# Interface variants of a nanobody against a STAS domain protein

A tryptophan in the last helix of the target, a STAS domain-containing protein from Planctomycetaceae, was the most distinctive residue of the site. Its indole ring offered both a broad packing face and a hydrogen-bond donor, among hydrophobic, amide and charged neighbours.

Target sequence: MIQMTNNTKSIELTHQNGITILTPMGDTLSYRDIDVQREGMDINQQLKTAGTQVIIVDMSRSNYFGSLMIGVINSFGQTVKQRNGQMFLCGASDEMQSVLKIMKLESLWPHFPKLADALKVAKAWKADPK

The binder was a nanobody of 122 residues, starting from this sequence: QVQLQESGGGLVQPGGSLRLSCAASGYITGIRLSNWVRQAPGEGREWVSGIRASDGDTYYADSVKGRFTIARDNVKNTLYLLMDSLKSDDTAVYYCARAAKVPGGFGYKFYWGQGTQVTVSS

Co-folded model of the target and the binder:
Amino acid sequence: MIQMTNNTKSIELTHQNGITILTPMGDTLSYRDIDVQREGMDINQQLKTAGTQVIIVDMSRSNYFGSLMIGVINSFGQTVKQRNGQMFLCGASDEMQSVLKIMKLESLWPHFPKLADALKVAKAWKADPK
Amino acid sequence: QVQLQESGGGLVQPGGSLRLSCAASGYITGIRLSNWVRQAPGEGREWVSGIRASDGDTYYADSVKGRFTIARDNVKNTLYLLMDSLKSDDTAVYYCARAAKVPGGFGYKFYWGQGTQVTVSS
Repeated sequence: MIQMTNNTKSIELTHQNGITILTPMGDTLSYRDIDVQREGMDINQQLKTAGTQVIIVDMSRSNYFGSLMIGVINSFGQTVKQRNGQMFLCGASDEMQSVLKIMKLESLWPHFPKLADALKVAKAWKADPK
Repeated sequence: QVQLQESGGGLVQPGGSLRLSCAASGYITGIRLSNWVRQAPGEGREWVSGIRASDGDTYYADSVKGRFTIARDNVKNTLYLLMDSLKSDDTAVYYCARAAKVPGGFGYKFYWGQGTQVTVSS
């Protein structure tokens, strides 16, 4: 039986000014698909339990995002959207920004290059109760 | 089906001024946040400014603060960006992006304009 530890994560969860920030870490090719999927499910459960409405995914700590990781990130957005919330993206490479545009994800999850900009938009979004 | 269209771009010398406009082809309801973003050649989109619908609060990227002013006309449903003291680094295609409620659905959709070119060159 393989013993898995939660503290070596492909996606880190932090908080800043009441905004939940999810940061995919490192080279996603170095992680097994099953571990990424499990971590994504755990994060979605945490978001549901906390009733989280506004999140930022910081894409600046990984140079590559395969279809699995993009799907996991999209699932975070769908989770908060069902609670009348919103996901914002930041820090994507030029190549990844093009992928997001081609996949038409920018209309769902707008991207801002800097975390500081995404935080300004996210805070403005959160303060509006409607 | 709503479409956004920017106008007012052009060629201007450093230190010059421009006013960008963003008009909607259809009726938008439930606007929550309106934004300007820009994209320089070979780069990703950069957020420039935003205005919150509920109270009219405005927000700016550090790179444009004090030089750019976002404004809106709620009667015409038009978004503006007044750009002063323009620099070569401001050269980009400028897009408006407005978040509005999805009719008959959950959440919001960000409507993006087609862009207007701003070129700051001597």

All structures and binding outcomes described here were predicted by computation, and none came from an assay. Numbering is sequential along each chain and follows no antibody scheme. Each trial was made on, and compared with, the best variant so far, termed the working design.

## Trial 1: S54K and F106W

Binder Ser54 in CDR2 only grazed target Asp128, as Phe106 in CDR3 did target Lys81. Replacing them with lysine and tryptophan was predicted to weaken binding greatly. No reliable complex was obtained, and the effects of the two edits could not be separated.

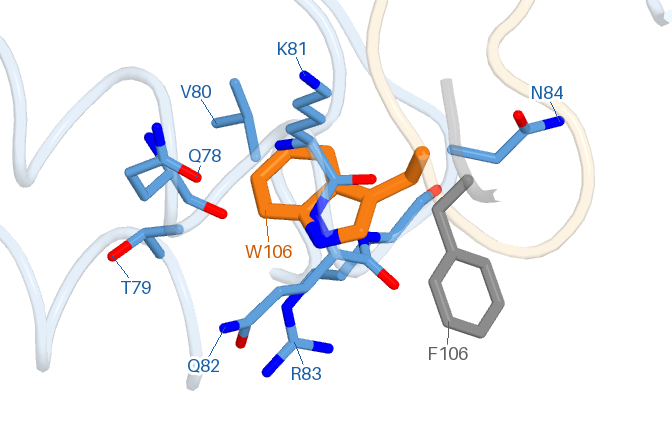
F106W laid onto the earlier pose near target Lys81, Gln82 and Asn84, with the old side chain gray, the new one orange and target residues blue. Each close-up shows one of several predicted models, with close polar atoms joined by dashes; the discussion ignores those that don't recur across predictions.

## Trial 2: R32S and S54D

Serine replaced Arg32 in CDR1, which lay against target Trp125 and Asp128 and hydrogen-bonded to the Trp125 backbone, while aspartate replaced binder Ser54 beside Asp128. Predicted affinity fell steeply, and the binder could not be placed with confidence. Lost arginine contacts or repulsion between the aspartates may have contributed.

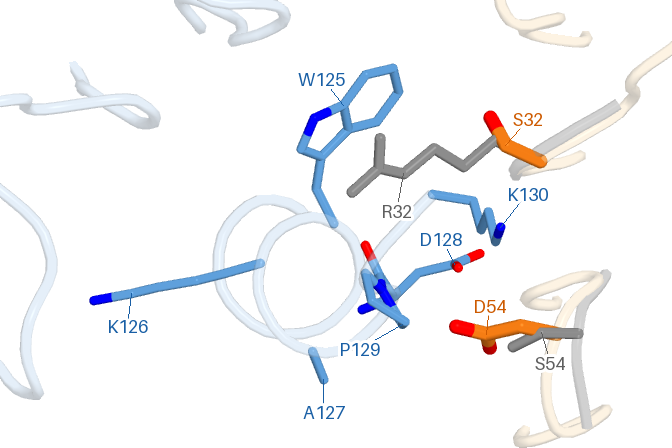
R32S and S54D overlaid on the earlier pose, with target Trp125 and Asp128.

## Trial 3: R32Y

The same arginine, resting on target Trp125 and Asp128, was changed alone to tyrosine. Computed binding went down sharply. The binding mode was uncertain, but a rigid ring plausibly fitted poorly where a flexible chain had reached the target backbone.

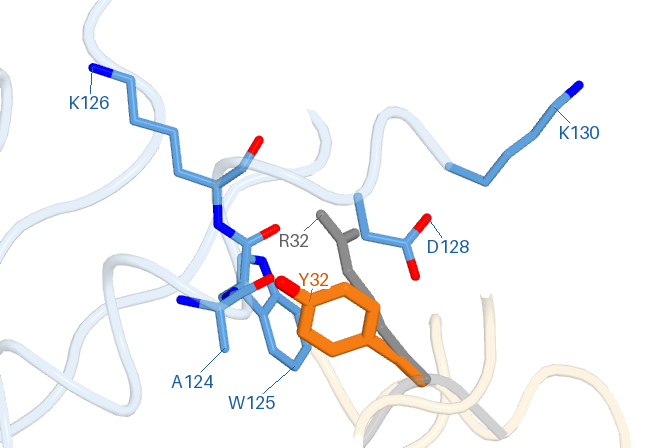
R32Y on the earlier pose, beside target Ala124, Trp125 and Asp128.

## Trial 4: R32K and A99Q

Binder Arg32 and Ala99, both touching target Trp125, became lysine and glutamine. The pair was predicted to be deleterious. Lys32 still met Trp125 but lacked the backbone hydrogen bond, while Gln99 hydrogen-bonded to target Gln86 and Trp125. Among other shifts, binder Tyr108 and Phe110 lost their packing against Trp125, which the new polar contacts perhaps could not offset.

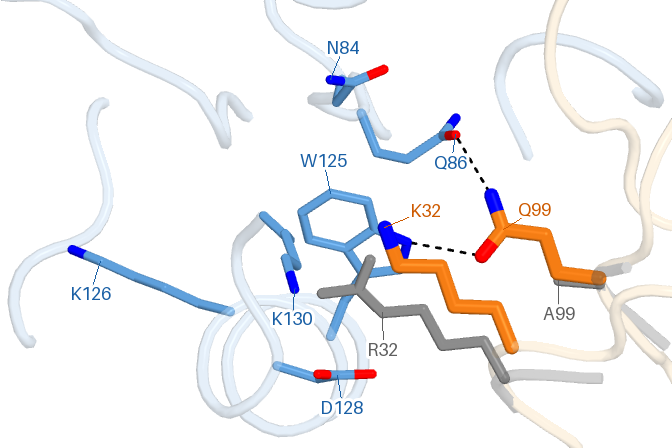
R32K and A99Q with target Gln86, Trp125 and Asp128.

## Trial 5: S54F and F106P

Binder Ser54 and Phe106, in marginal contact with target Asp128 and Lys81, became phenylalanine and proline. Predicted affinity rose, and both edits entered the working design. Phe54 settled against target Pro129, Pro106 brushed target Lys81, Gln82 and Asn84, and binder Phe110 reached target Phe88. Aromatic rings pack well against proline, and Pro106 may have stiffened CDR3, but neither edit was tested alone.

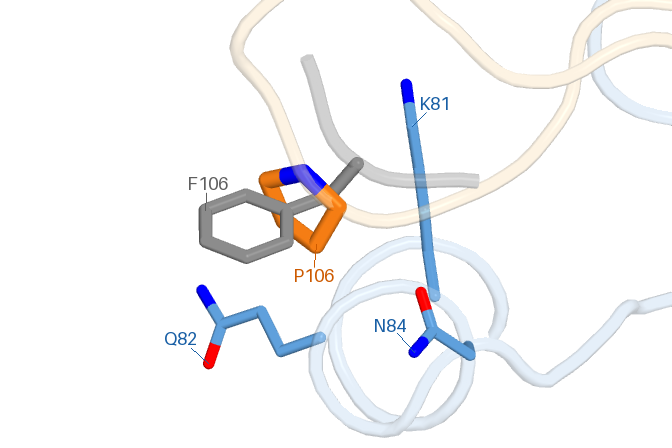
F106P with target Lys81, Gln82 and Asn84.

## Trial 6: F110L

Leucine replaced Phe110 in CDR3, which sat among target Gln86, Phe88, Ser107, Pro110 and Trp125 and shared a backbone hydrogen bond with Ser107. The edit was predicted to be strongly deleterious. No dependable pose emerged, possibly because leucine was too small to span this pocket.

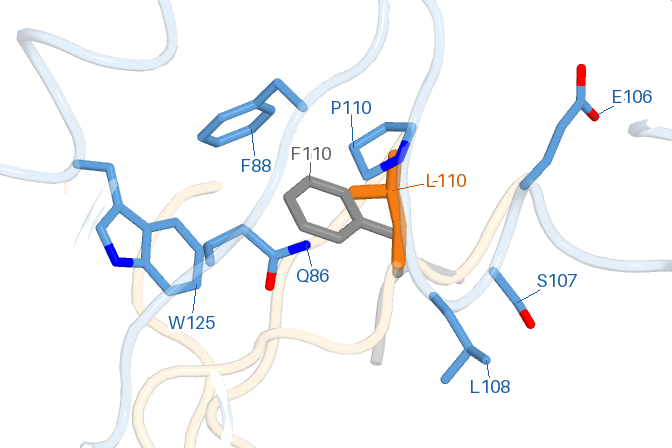
F110L superposed on the earlier pose, among target Gln86, Phe88, Pro110 and Trp125.

## Trial 7: K101R and K109T

In CDR3, Lys101 skimmed target Asn84 and Lys109 leaned on target Ser107. Changing them to arginine and threonine was predicted to be roughly neutral, and neither edit was kept. Arg101 hydrogen-bonded to Asn84, and Thr109 to the Ser107 backbone, but these bonds may merely have replaced bonds to water.

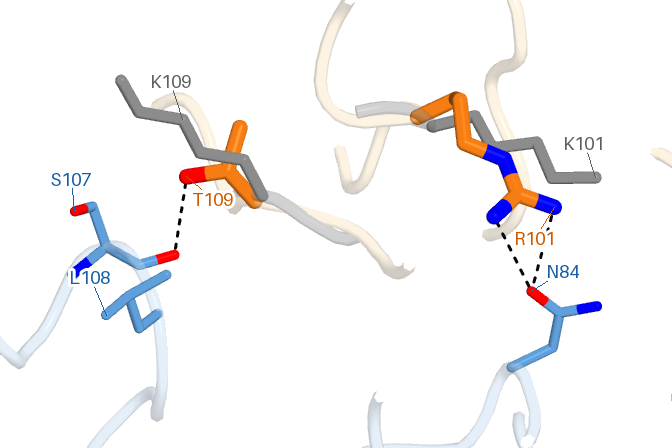
K101R and K109T with target Asn84, Ser107 and Leu108.

## Trial 8: N35Y and Y59W

Binder Asn35, which scarcely reached target Val121, became tyrosine, and binder Tyr59, against target Ala124, became tryptophan. Computed binding dropped markedly. Tyr35 met target Phe112 and Trp59 stayed on Ala124, but binder Arg32 lost a hydrogen bond to the target Asn84 backbone, and binder Phe110 lost its packing with target Ser107. The added bulk may have shifted the interface.

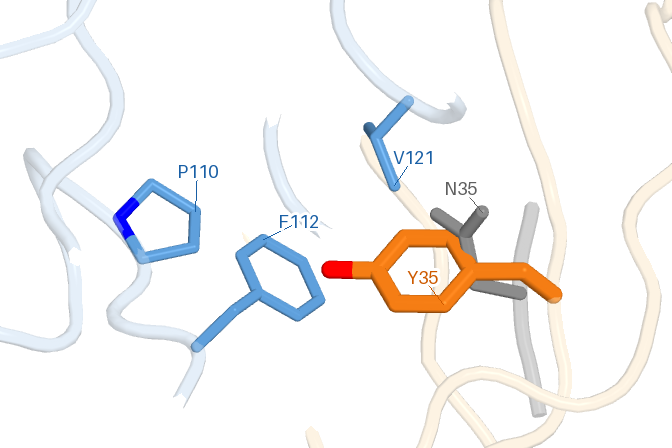
N35Y with target Pro110, Phe112 and Val121.

## Trial 9: N35R and Y108I

Arginine replaced binder Asn35 near target Val121, and isoleucine replaced Tyr108 in CDR3, which lay against target Trp125. A large fall in predicted affinity followed. Without a trustworthy pose, crowding at position 35 could not be distinguished from loss of the aromatic ring.

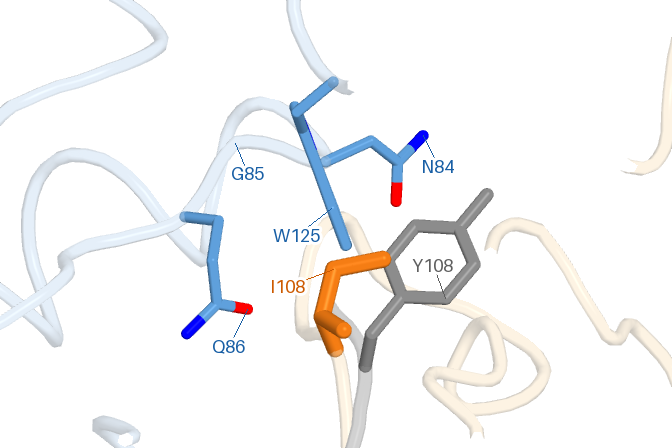
Y108I laid onto the earlier pose, with target Asn84, Gln86 and Trp125.

## Trial 10: Y108N

Binder Tyr108, a partner of target Trp125, was changed alone to asparagine. This was predicted to weaken binding severely. Asn108 still touched Trp125 and hydrogen-bonded to target Gln86 and the Gly85 backbone, while binder Arg32 traded its bond to the Trp125 backbone for one to target Asn84. Polar contacts apparently made a poor substitute for the ring.

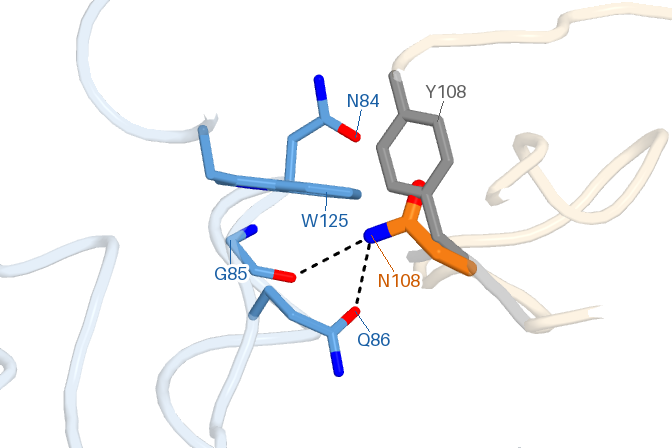
Y108N with target Gly85, Gln86 and Trp125.

## Trial 11: V102D

Val102 in CDR3, which had no persistent target contact, became aspartate. Computed binding went up, and the edit was carried forward. Asp102 formed a salt bridge with target Lys81, and the backbone of binder Pro106 hydrogen-bonded to the same residue, although binder Lys109 loosened from target Ser107. The charge pair probably helped to anchor the loop.

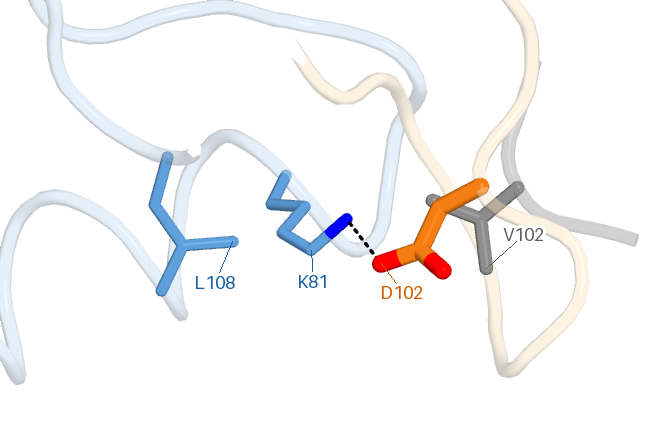
V102D with target Lys81 and Leu108.

## Trial 12: R52S and G107Q

Serine replaced Arg52 in CDR2, which lay along target Ala127 and Asp128, and glutamine replaced Gly107 in CDR3, whose backbone hydrogen-bonded to target Asn84. Together they were predicted to be highly deleterious. Both new residues made only glancing contacts, and the salt bridge and hydrogen bond to target Lys81 disappeared. Losing glycine may have reshaped CDR3, though the shortened residue 52 could also have mattered.

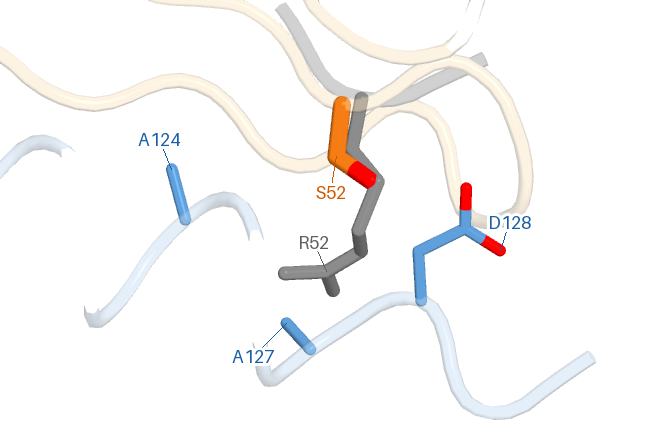
R52S with target Ala124, Ala127 and Asp128.

## Trial 13: K109L

Binder Lys109, by now only brushing target Ser107 and Leu108, became leucine. The edit was predicted to strengthen binding and joined the working design. Leu109 nestled against target Leu108, a nonpolar neighbour likely to suit it better than lysine.

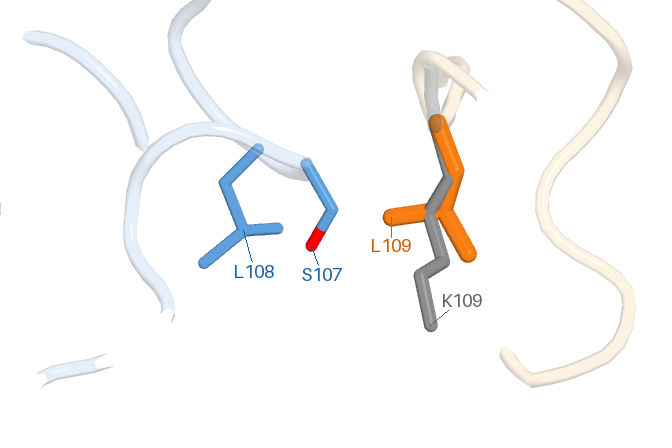
K109L with target Ser107 and Leu108.

## Trial 14: R32L

Leucine replaced binder Arg32, which now formed a salt bridge with target Asp128 besides its packing and its bond to the target Trp125 backbone. Predicted affinity fell. Leu32 touched both residues but made neither polar interaction, suggesting that packing supplied only part of the arginine's contribution.

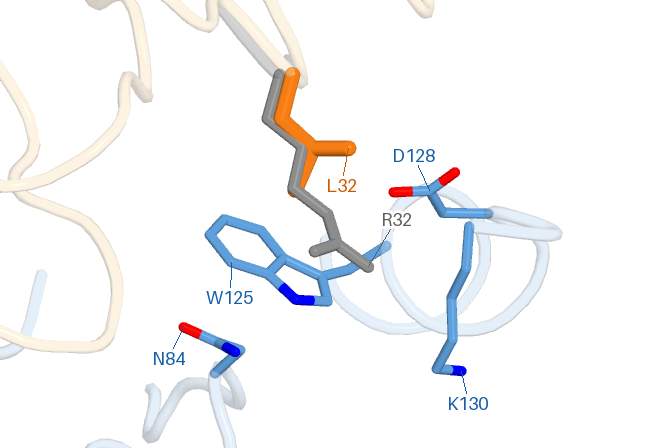
R32L with target Trp125 and Asp128.

## Trial 15: Y108L

Binder Tyr108, still against target Trp125, became leucine. Computed binding went down steeply, leaving no well-defined complex. Taken with the asparagine and isoleucine variants, this suggested a need for a broad aromatic face that hydrophobicity alone could not meet.

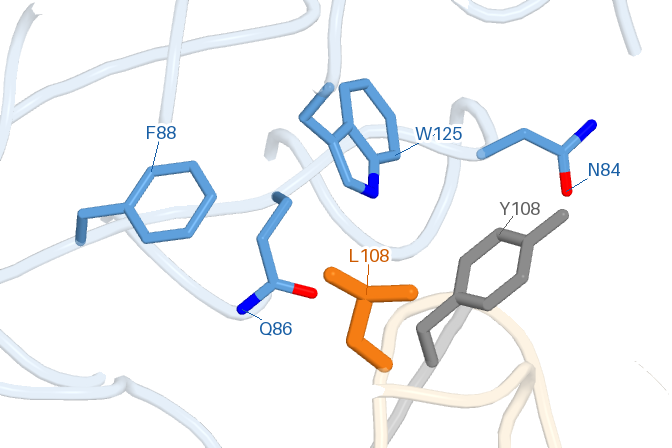
Y108L overlaid on the earlier pose, with target Gln86, Phe88 and Trp125.

## Trial 16: F110W

Binder Phe110, enclosed by target Gln86, Phe88, Ser107, Pro110 and Trp125, was enlarged to tryptophan. The edit was predicted to be beneficial and was retained. Trp110 preserved those contacts and added a hydrogen bond to Gln86. Elsewhere, binder Val37 met target Phe112, while binder Leu109 lost its packing with target Leu108. The indole probably filled the pocket more fully while satisfying its polar edge.

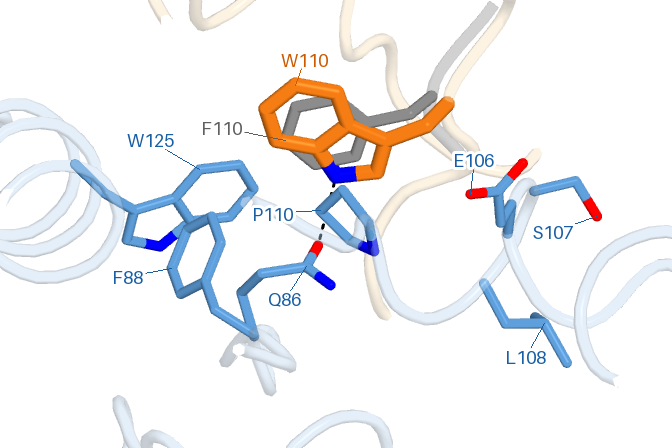
F110W among target Gln86, Phe88, Ser107, Pro110 and Trp125.

## Trial 17: W110K

Lysine replaced binder Trp110, which occupied that pocket and hydrogen-bonded to target Gln86. Predicted affinity fell sharply, and no reliable pose was found. A thin, charged chain presumably matched the ring-lined pocket poorly.

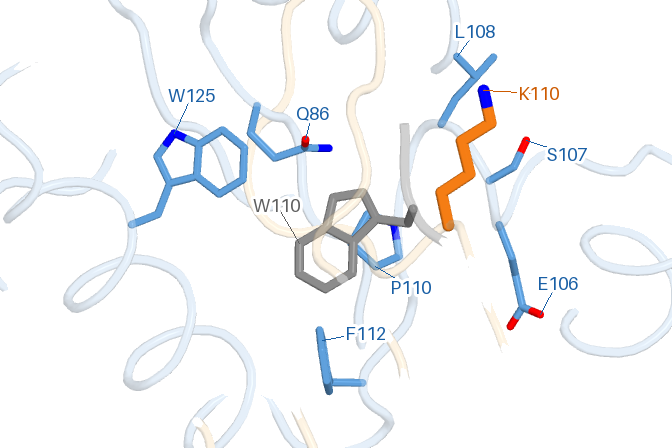
W110K on the earlier pose, with target Gln86, Pro110 and Trp125.

## Trial 18: R32V

Binder Arg32, bonded to target Asp128 and the Trp125 backbone, was shortened to valine. The change was predicted to weaken binding. Val32 kept only the packing against Trp125, and binder Phe54 lost contact with Asp128. Binder Arg52 gained contacts with target Ala124 and Asp128, which apparently did not compensate.

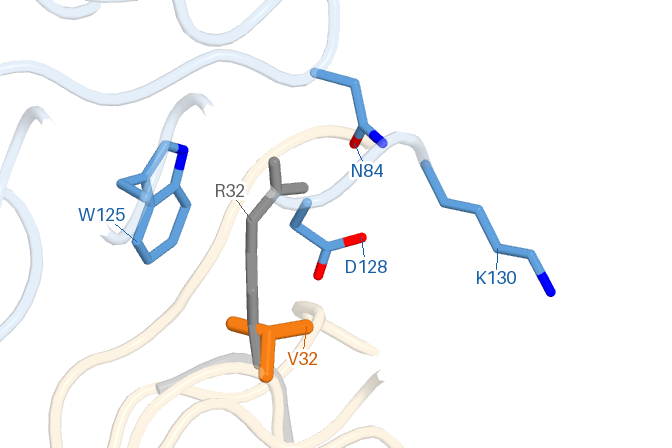
R32V with target Trp125 and Asp128.

## The final design and the preferences of the site

The best design was that of trial 16, carrying S54F, V102D, F106P, K109L and F110W. It was predicted to bind far more strongly than the start, with a confidently modelled interface.

Final sequence: QVQLQESGGGLVQPGGSLRLSCAASGYITGIRLSNWVRQAPGEGREWVSGIRAFDGDTYYADSVKGRFTIARDNVKNTLYLLMDSLKSDDTAVYYCARAAKDPGGPGYLWYWGQGTQVTVSS

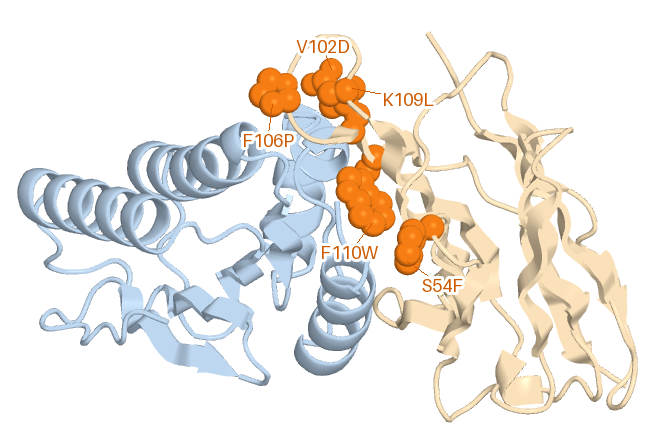
The final complex, with the target pale blue, the binder pale orange and side chains that differ from the start as orange spheres.

The predictions favored a binder that surrounded target Trp125 through positions 32, 108 and 110. Arginine served best at 32, combining packing, a bond to the target backbone and a salt bridge with target Asp128. Tyrosine was preferred at 108, and tryptophan at 110, where it also hydrogen-bonded to target Gln86.

Around this core, they favored aspartate at 102 opposite target Lys81, leucine at 109 near target Leu108, and binder Phe54 and Pro106 as a pair. Framework Trp47 covered target Phe112 and Val121, and framework Arg45 paired with target Glu106, although neither binder residue was varied.

The predictions disfavored non-aromatic residues at 108 and 110 and every replacement tried at 32, with tyrosine the costliest single edit there. Bulky residues at 35 and the loss of binder Arg52 and Gly107 also fared poorly, though only in combined edits. New hydrogen bonds did not rescue variants that gave up aromatic packing against target Trp125.